The surface this binder covers is an exposed beta strand, with loops beside it and arginines scattered among its threonines and leucines. It belongs to a prepilin-type N-terminal cleavage/methylation domain-containing protein from Allochromatium. Every structure and binding effect here comes from computation, with none measured in the lab.

The target: MRRTTFDQGRRRDQRGFSLNEALISLTVLTSGLLTLAQFQGDLHENRRQTKAQTTAINLVLDKVEELRDLAAGGETLQDGEDIAAERPGDSTRFARSWTIRPGAQSGVDEVRVVARWEGAGGELRTTGLRTLIAP

The starting design, an 81-residue minibinder: MEVYVFNFESDDEEELLDKIYDELKPIAVKYNLGLTILYDDDGNYFVSLLPFDEDDEDAPDNVVAILIKDGDAVTVVVIIN

Predicted starting complex, target first:
Amino acid sequence: MRRTTFDQGRRRDQRGFSLNEALISLTVLTSGLLTLAQFQGDLHENRRQTKAQTTAINLVLDKVEELRDLAAGGETLQDGEDIAAERPGDSTRFARSWTIRPGAQSGVDEVRVVARWEGAGGELRTTGLRTLIAP
Amino acid sequence: MEVYVFNFESDDEEELLDKIYDELKPIAVKYNLGLTILYDDDGNYFVSLLPFDEDDEDAPDNVVAILIKDGDAVTVVVIIN
Repeated sequence: MRRTTFDQGRRRDQRGFSLNEALISLTVLTSGLLTLAQFQGDLHENRRQTKAQTTAINLVLDKVEELRDLAAGGETLQDGEDIAAERPGDSTRFARSWTIRPGAQSGVDEVRVVARWEGAGGELRTTGLRTLIAP
Repeated sequence: MEVYVFNFESDDEEELLDKIYDELKPIAVKYNLGLTILYDDDGNYFVSLLPFDEDDEDAPDNVVAILIKDGDAVTVVVIIN
């Protein structure tokens, strides 16, 4: 190099730029989470129900992805059930169950995944998904 | 462009789900699409028809599924390009 004014000598340790981007990203994320926490404190039970509903949907989709990965690996899908949570230590627990049936097309399975949890008032809440999985 | 319209009525959510699934399954088979129905216990439904493989050259260019619920009555519109 002899282009003294240009970025050729600017190949610096990526740690410097990566740290600044990480700090900015963390600051934005932290501010967003604090705002959300404040709104949670101001809202009555309907906001908690909406968050639990979103978590249940994600847990159902997560199981579908696991089943798709198993089918792609050549495994025969089986019915099952488990207990899941958004985070370890969360008070809300989700009972997941899934059932597998042969589909109309050869090699395609009809899959139903259901998540159940107890709402804040003690009522049973349910979210489910029916889909087709091909190997 | 093909358009399919289905009308269902049921006060039993499990029966309604079965009807929606059974009516859409032939379309999914005809176009080799994955049918997904996501539902909750508040009567909300989401319907998706997507190719199993995005590299499938025989798959439609665009598929739109719209579900409209009015009390016990449900209309599903599927548009295939």

The binder lays its second strand along the target's, pairing backbones from T126 to L132 of the target. Its first helix sits alongside, facing the target's E110, R112 and R130. Mutations are always in the binder, and each round is compared with the current lead, initially the starting design.

## Round 1: E14W + F52N

E14W + F52N is a far poorer predicted binder. In the lead, helix residue E14 forms a salt bridge with the target's R112, and loop residue F52 rests on the target's V108, L132 and A134. The variant has no reliable pose to inspect. Losing either the charge or the hydrophobic cover could be responsible.

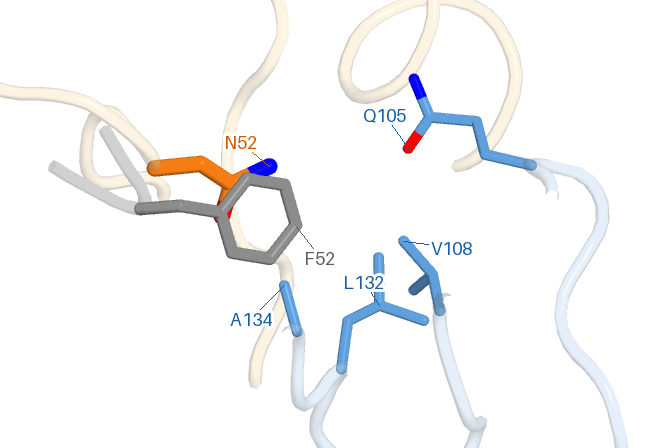
F52N overlaid on the earlier design's pose near Q105, V108, L132 and A134, with the old side chain gray, the new one orange and target residues blue. The close-ups each come from a single predicted structure, whose polar contacts are dashed; the text follows the consensus of the predictions, so the two can differ.

## Round 2: E14D + T36Y

E14D + T36Y scores below the lead. Aspartate keeps the charge of E14 but shortens its reach toward the target's R112. On the pairing strand, T36 touches the target's L129 and hydrogen bonds to T131, a spot where tyrosine may be too bulky. The placement is uncertain, and we cannot separate the two effects.

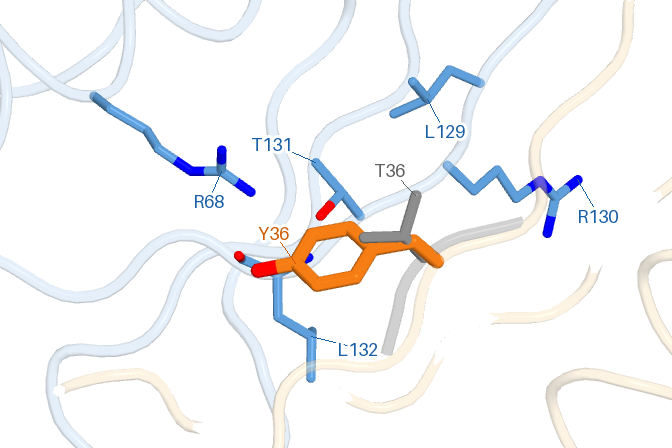
T36Y overlaid on the earlier pose, with the target's L129, R130, T131 and L132.

## Round 3: D41Q

D41Q is predicted to destabilize the complex. Just past the pairing strand, D41 makes a salt bridge with the target's R125 and hydrogen bonds to the backbone of T126. Glutamine is neutral and longer. No dependable pose emerges, but a short acid plausibly suits this spot because it serves both partners at once.

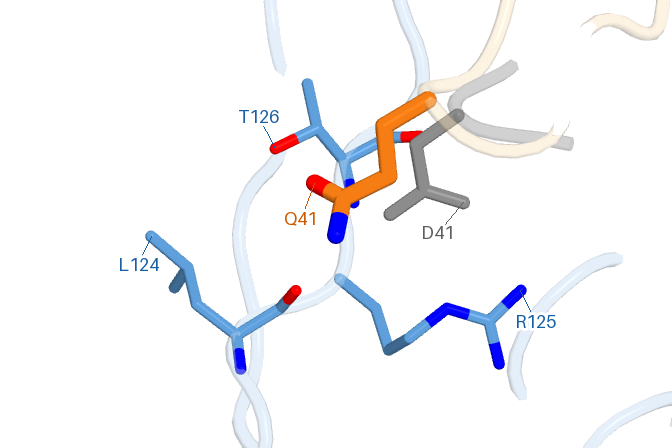
D41Q overlaid on the earlier pose, beside the target's L124, R125 and T126.

## Round 4: Y39N

With Y39N, the design ranks far lower. The binder's Y39 pairs its backbone with the target's G128, lies over G128 and L129, and hydrogen bonds to R112. Glycine has no side chain, so it leaves room for a flat ring. Asparagine probably leaves that space unfilled, though its pose is unresolved.

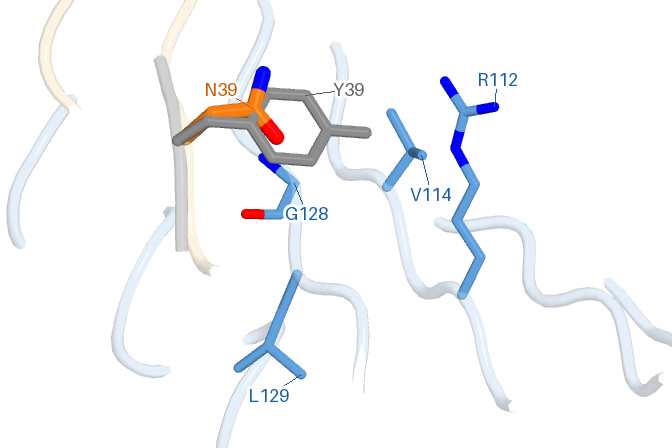
Y39N overlaid on the earlier pose, with the target's R112, V114, G128 and L129.

## Round 5: D41S + F52L

D41S + F52L gives a poorer predicted binder, with no trustworthy pose. Serine cannot keep the salt bridge to the target's R125. Leucine remains hydrophobic but lacks the broad face that F52 presents to the target's V108, L132 and A134. Either loss might explain the drop.

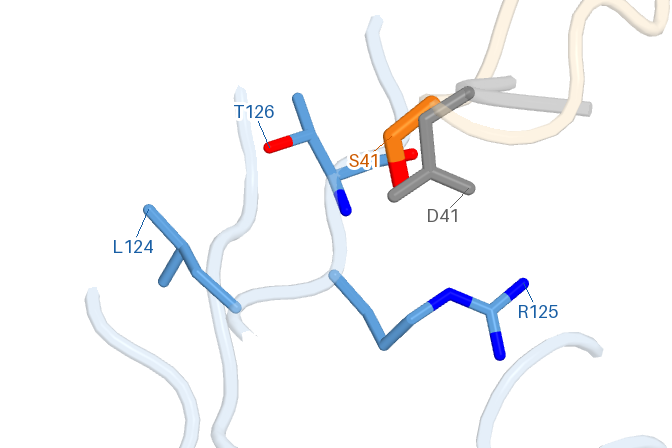
D41S overlaid on the earlier pose, near the target's L124, R125 and T126.

## Round 6: L17T + Y39A

L17T + Y39A scores far below the lead. Threonine shrinks the helix side chain that leans on the target's R130, while alanine removes the ring over G128 and L129. The variant cannot be placed with confidence. The result echoes Y39N, although L17T may contribute.

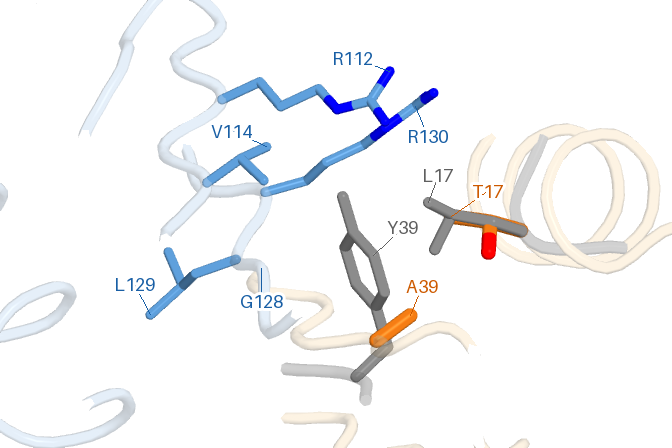
Y39A and L17T overlaid on the earlier pose, with the target's R112, G128, L129 and R130.

## Round 7: F52Y

F52Y ranks about level with the lead, which stays in place. Tyrosine still lies against the target's L132 and A134, though the contact with V108 drops out. The ring seems to preserve what matters on this hydrophobic patch, and the added hydroxyl brings no evident benefit.

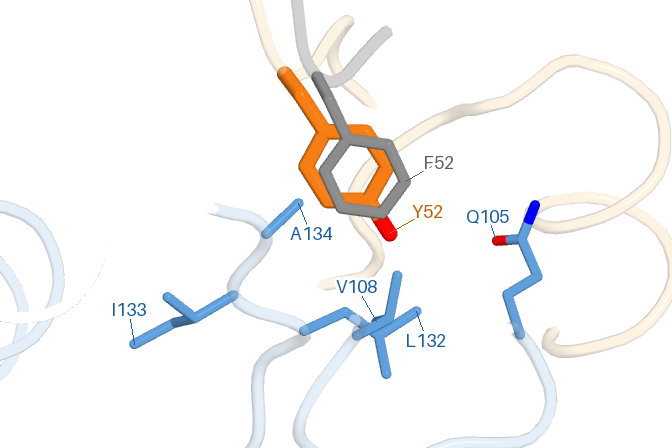
F52Y beside the target's V108, L132, I133 and A134.

## Round 8: Y39F

Y39F ranks lower than the lead. Phenylalanine lacks only the hydroxyl, the likely partner of the target's R112, yet the binder no longer settles into a clear pose. The cost is smaller than with asparagine, which suggests that ring and hydroxyl both contribute in this design.

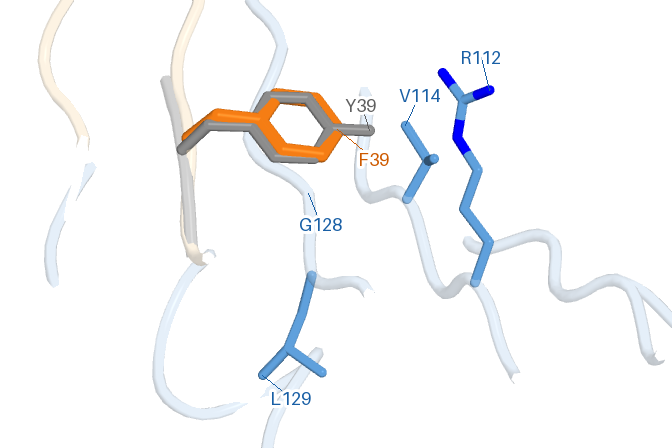
Y39F overlaid on the earlier pose, near the target's R112, V114, G128 and L129.

## Round 9: Y39Q

Y39Q is predicted to destabilize the complex severely. Glutamine reaches farther than asparagine and can form hydrogen bonds, but it offers no ring to cover the target's G128 and L129. With no firm pose, we can only infer that polar reach is no substitute for that surface.

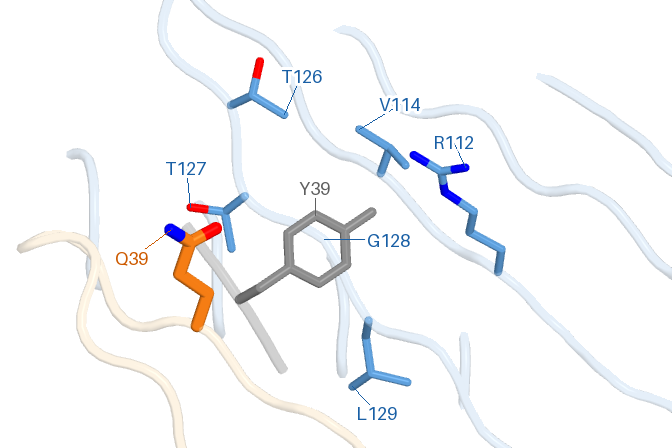
Y39Q overlaid on the earlier pose, with the target's R112, V114 and T126 through L129.

## Round 10: V29K + Y39W

V29K + Y39W is a poorer predicted binder. Lysine puts a long, charged side chain where helix residue V29 touches the target's Q105. Tryptophan keeps a ring for the target's G128 but changes its shape and drops the hydroxyl. The pose is doubtful, and either mutation could be the cause.

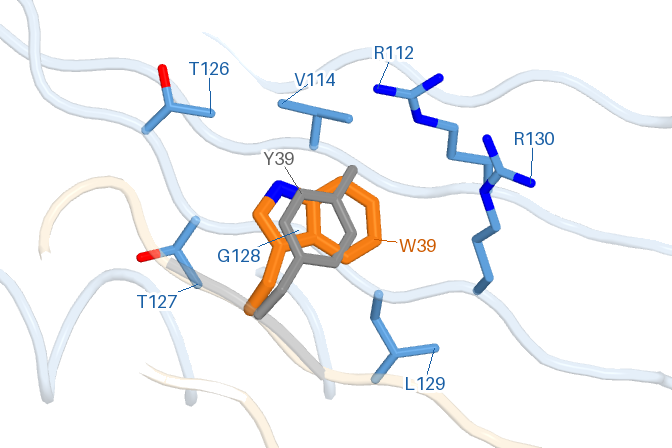
Y39W overlaid on the earlier pose, with the target's R112, V114 and T126 through R130.

## Round 11: L38F

L38F ranks far below the lead. L38 sits in the pairing strand, against the target's L129. Phenylalanine is also hydrophobic, but larger and more rigid, so it may crowd the strands apart. That remains a guess, since no convincing pose is found.

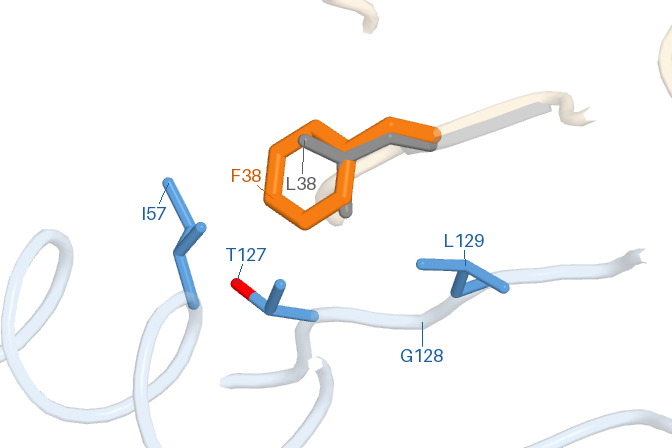
L38F overlaid on the earlier pose, near the target's I57, T127, G128 and L129.

## Round 12: K25E

K25E scores above the starting design and becomes the current lead. Helix residue K25 gives up its salt bridge with the target's E110. The pose shifts, and the new glutamate nestles against the target's A104, hydrogen bonding to its backbone. The binder's Y39 also loses its bond to R112.

A carboxylate is a good acceptor for a backbone NH, and that contact, or the new seating, apparently outweighs the losses. So a modelled salt bridge is not always the best use of a position.

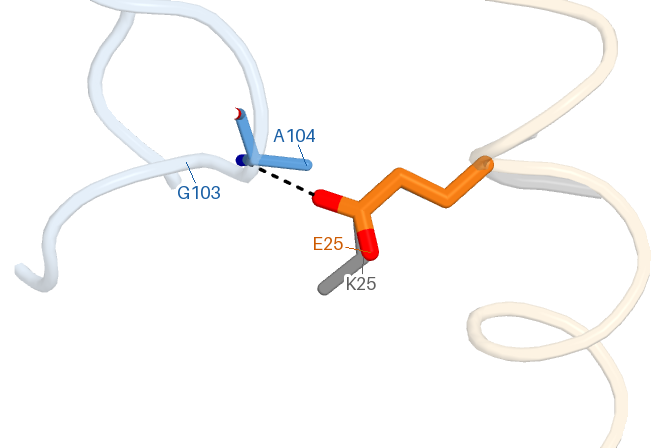
K25E near the target's G103 and A104, with the old binder overlaid on the new pose.

## Round 13: Y39S + V77M

Y39S + V77M is a far poorer predicted binder than the new lead, and its position on the target is unclear. V77, in the binder's fifth strand, has no persistent target contact. Serine removes the ring over the target's G128 and L129, fitting the earlier pattern, though methionine could also disturb the binder's fold.

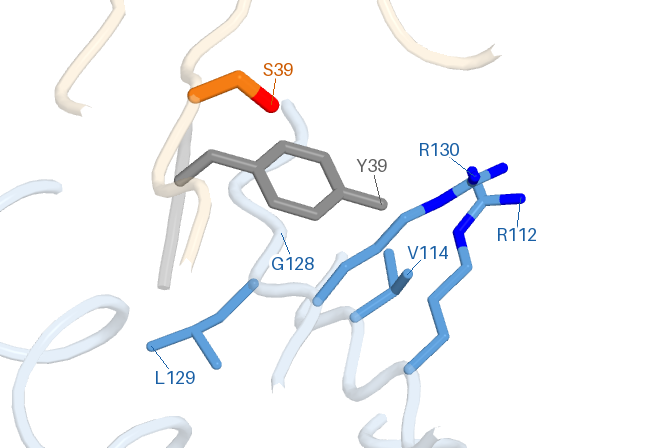
Y39S with the target's R112, V114, G128, L129 and R130.

## Round 14: Y39W

Y39W, now on its own, scores below the lead. Tryptophan keeps the backbone bonds to the target's T127 and G128, but its packing moves from G128 and L129 to T126 and G128. The binder's E14 also loses a salt bridge it has with the target's R130 in the lead. Tyrosine is favored here even without its R112 bond, so ring shape probably matters too.

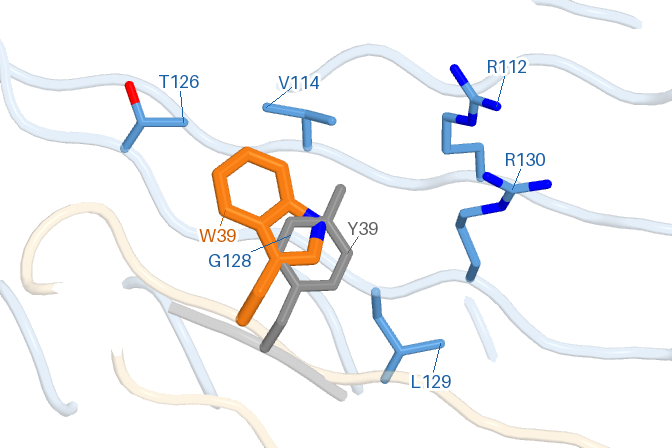
Y39W among the target's R112, V114, T126, G128, L129 and R130.

## Round 15: Y21W

Y21W is predicted to stabilize the complex greatly, and it joins K25E in the current lead. On the helix, tyrosine touches the target's E110 and R130. Tryptophan keeps both and extends to T131 and L132, while the binder's L35 gains a backbone hydrogen bond to T131.

The larger ring likely fills space between helix and target strand, helping to seat the pairing. The gain comes even though the binder's V29 and N44 lose their packing against the target's Q105 and F39, respectively.

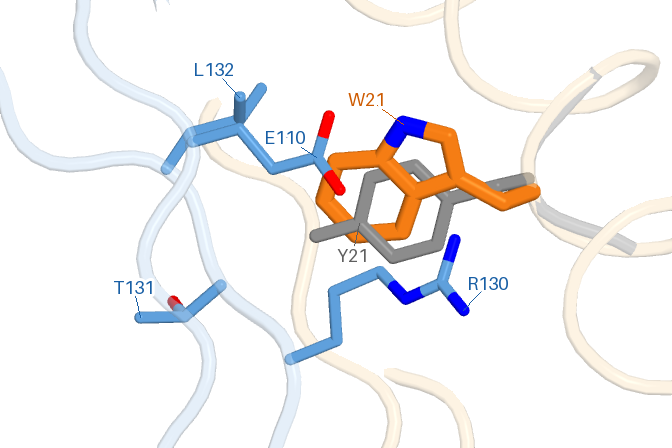
Y21W with the target's E110, R130, T131 and L132, the old binder overlaid on the new pose.

## Round 16: L17Q + L50N

L17Q + L50N scores about the same as the lead and is not kept. Position 17 only grazes the target's R130 before and after, and position 50, in the third strand, makes no lasting target contact. The pose shifts: the binder's D18 gains a salt bridge with the target's R112, and its L38 and F46 meet the target's F39. These extra contacts bring no net predicted gain.

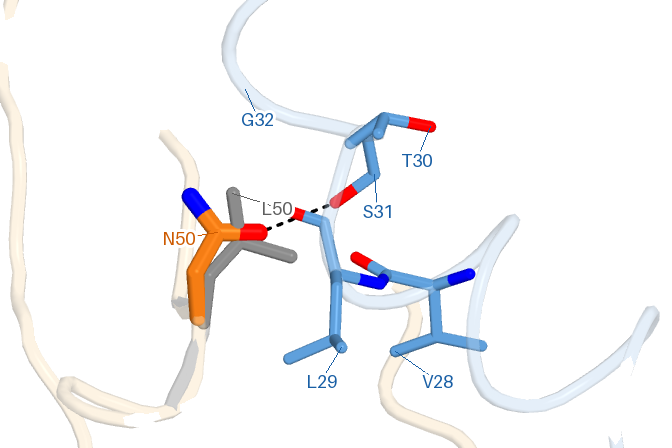
L50N with the target's V28 through G32, the old binder overlaid on the new pose.

## Round 17: P26K + G34S

P26K + G34S ranks higher, and both mutations enter the current lead. At the start of the pairing strand, G34 only brushes the target's L132, whereas serine hydrogen bonds to its backbone. Position 26 stays clear of the target, but replacing proline may steady the helix.

Elsewhere, the binder's F46 comes to rest on the target's F39, and its E25 moves near the like-charged E110 of the target. The serine's bond is a tempting explanation, but neither mutation is tested alone.

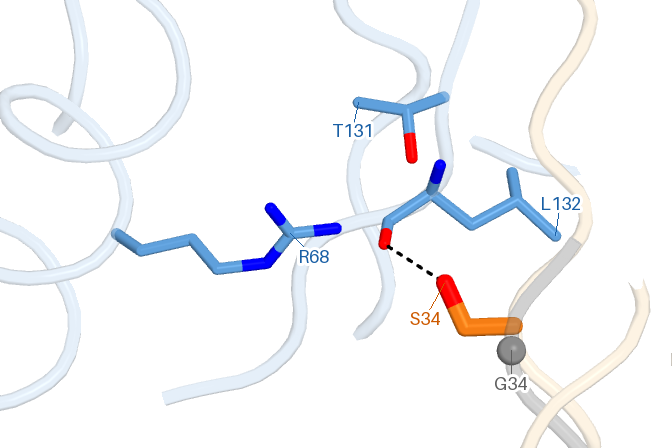
G34S beside the target's R68, T131 and L132.

## Round 18: V29T

V29T leaves predicted binding essentially unchanged, so the lead keeps its valine. The two side chains are similar in shape, and both just skim the target's A104 and Q105. The pose shifts and the binder's F46 leaves the target's F39, suggesting that this contact adds little.

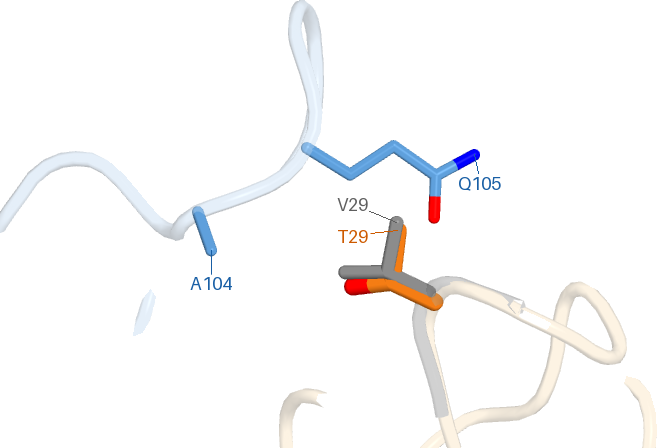
V29T next to the target's A104 and Q105.

## Round 19: F52I

F52I makes a poorer predicted binder. Isoleucine holds no stable contact where phenylalanine covers the target's V108, L132 and A134. The binder's N32 and S34 lose their hydrogen bonds to the target's Q105 and L132, and its F46 leaves the target's F39. Since tyrosine is tolerated, an aromatic ring's reach seems to help anchor this end of the interface.

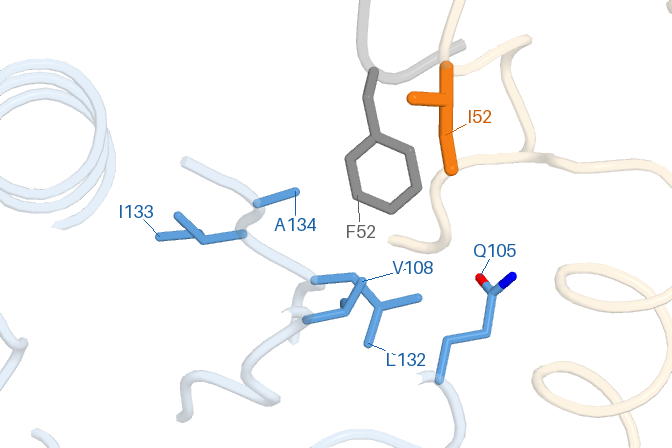
F52I with the target's Q105, V108, L132, I133 and A134.

## What this target wants

The best design carries Y21W + K25E + P26K + G34S. It ranks far above the start, and its interface is predicted with confidence.

Its sequence: MEVYVFNFESDDEEELLDKIWDELEKIAVKYNLSLTILYDDDGNYFVSLLPFDEDDEDAPDNVVAILIKDGDAVTVVVIIN

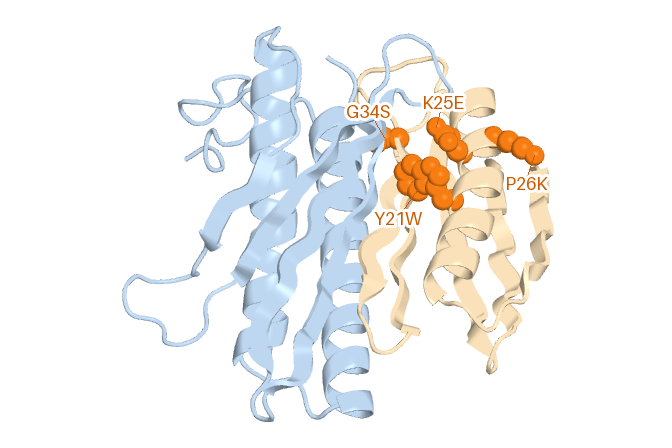
The final complex, with the target pale blue, the binder pale orange and side chains that differ from the start as orange spheres.

The predictions favor a binder strand, L35 through Y39, paired with the target's G128 through L132 and held down by aromatic rings. Tryptophan at binder position 21 spans the target's E110 and R130 through L132. Tyrosine at 39 covers its G128 and L129, and phenylalanine or tyrosine at 52 covers its L132 and A134. Between them, leucine at 38 is preferred to phenylalanine.

Around this core, the models favor polar groups that meet the target's backbone: glutamate at 25 for A104, aspartate at 41 for T126 and the charge of R125, and possibly serine at 34 for L132. The binder's D18 and D42 also pair with target arginines, though neither is mutated here.

The changes to avoid, by these predictions, are replacing Y39, especially with a nonaromatic residue, enlarging L38, neutralizing D41 and removing the ring at 52. Positions 17, 29 and 50 tolerate some polar substitutions, but show no predicted benefit from them.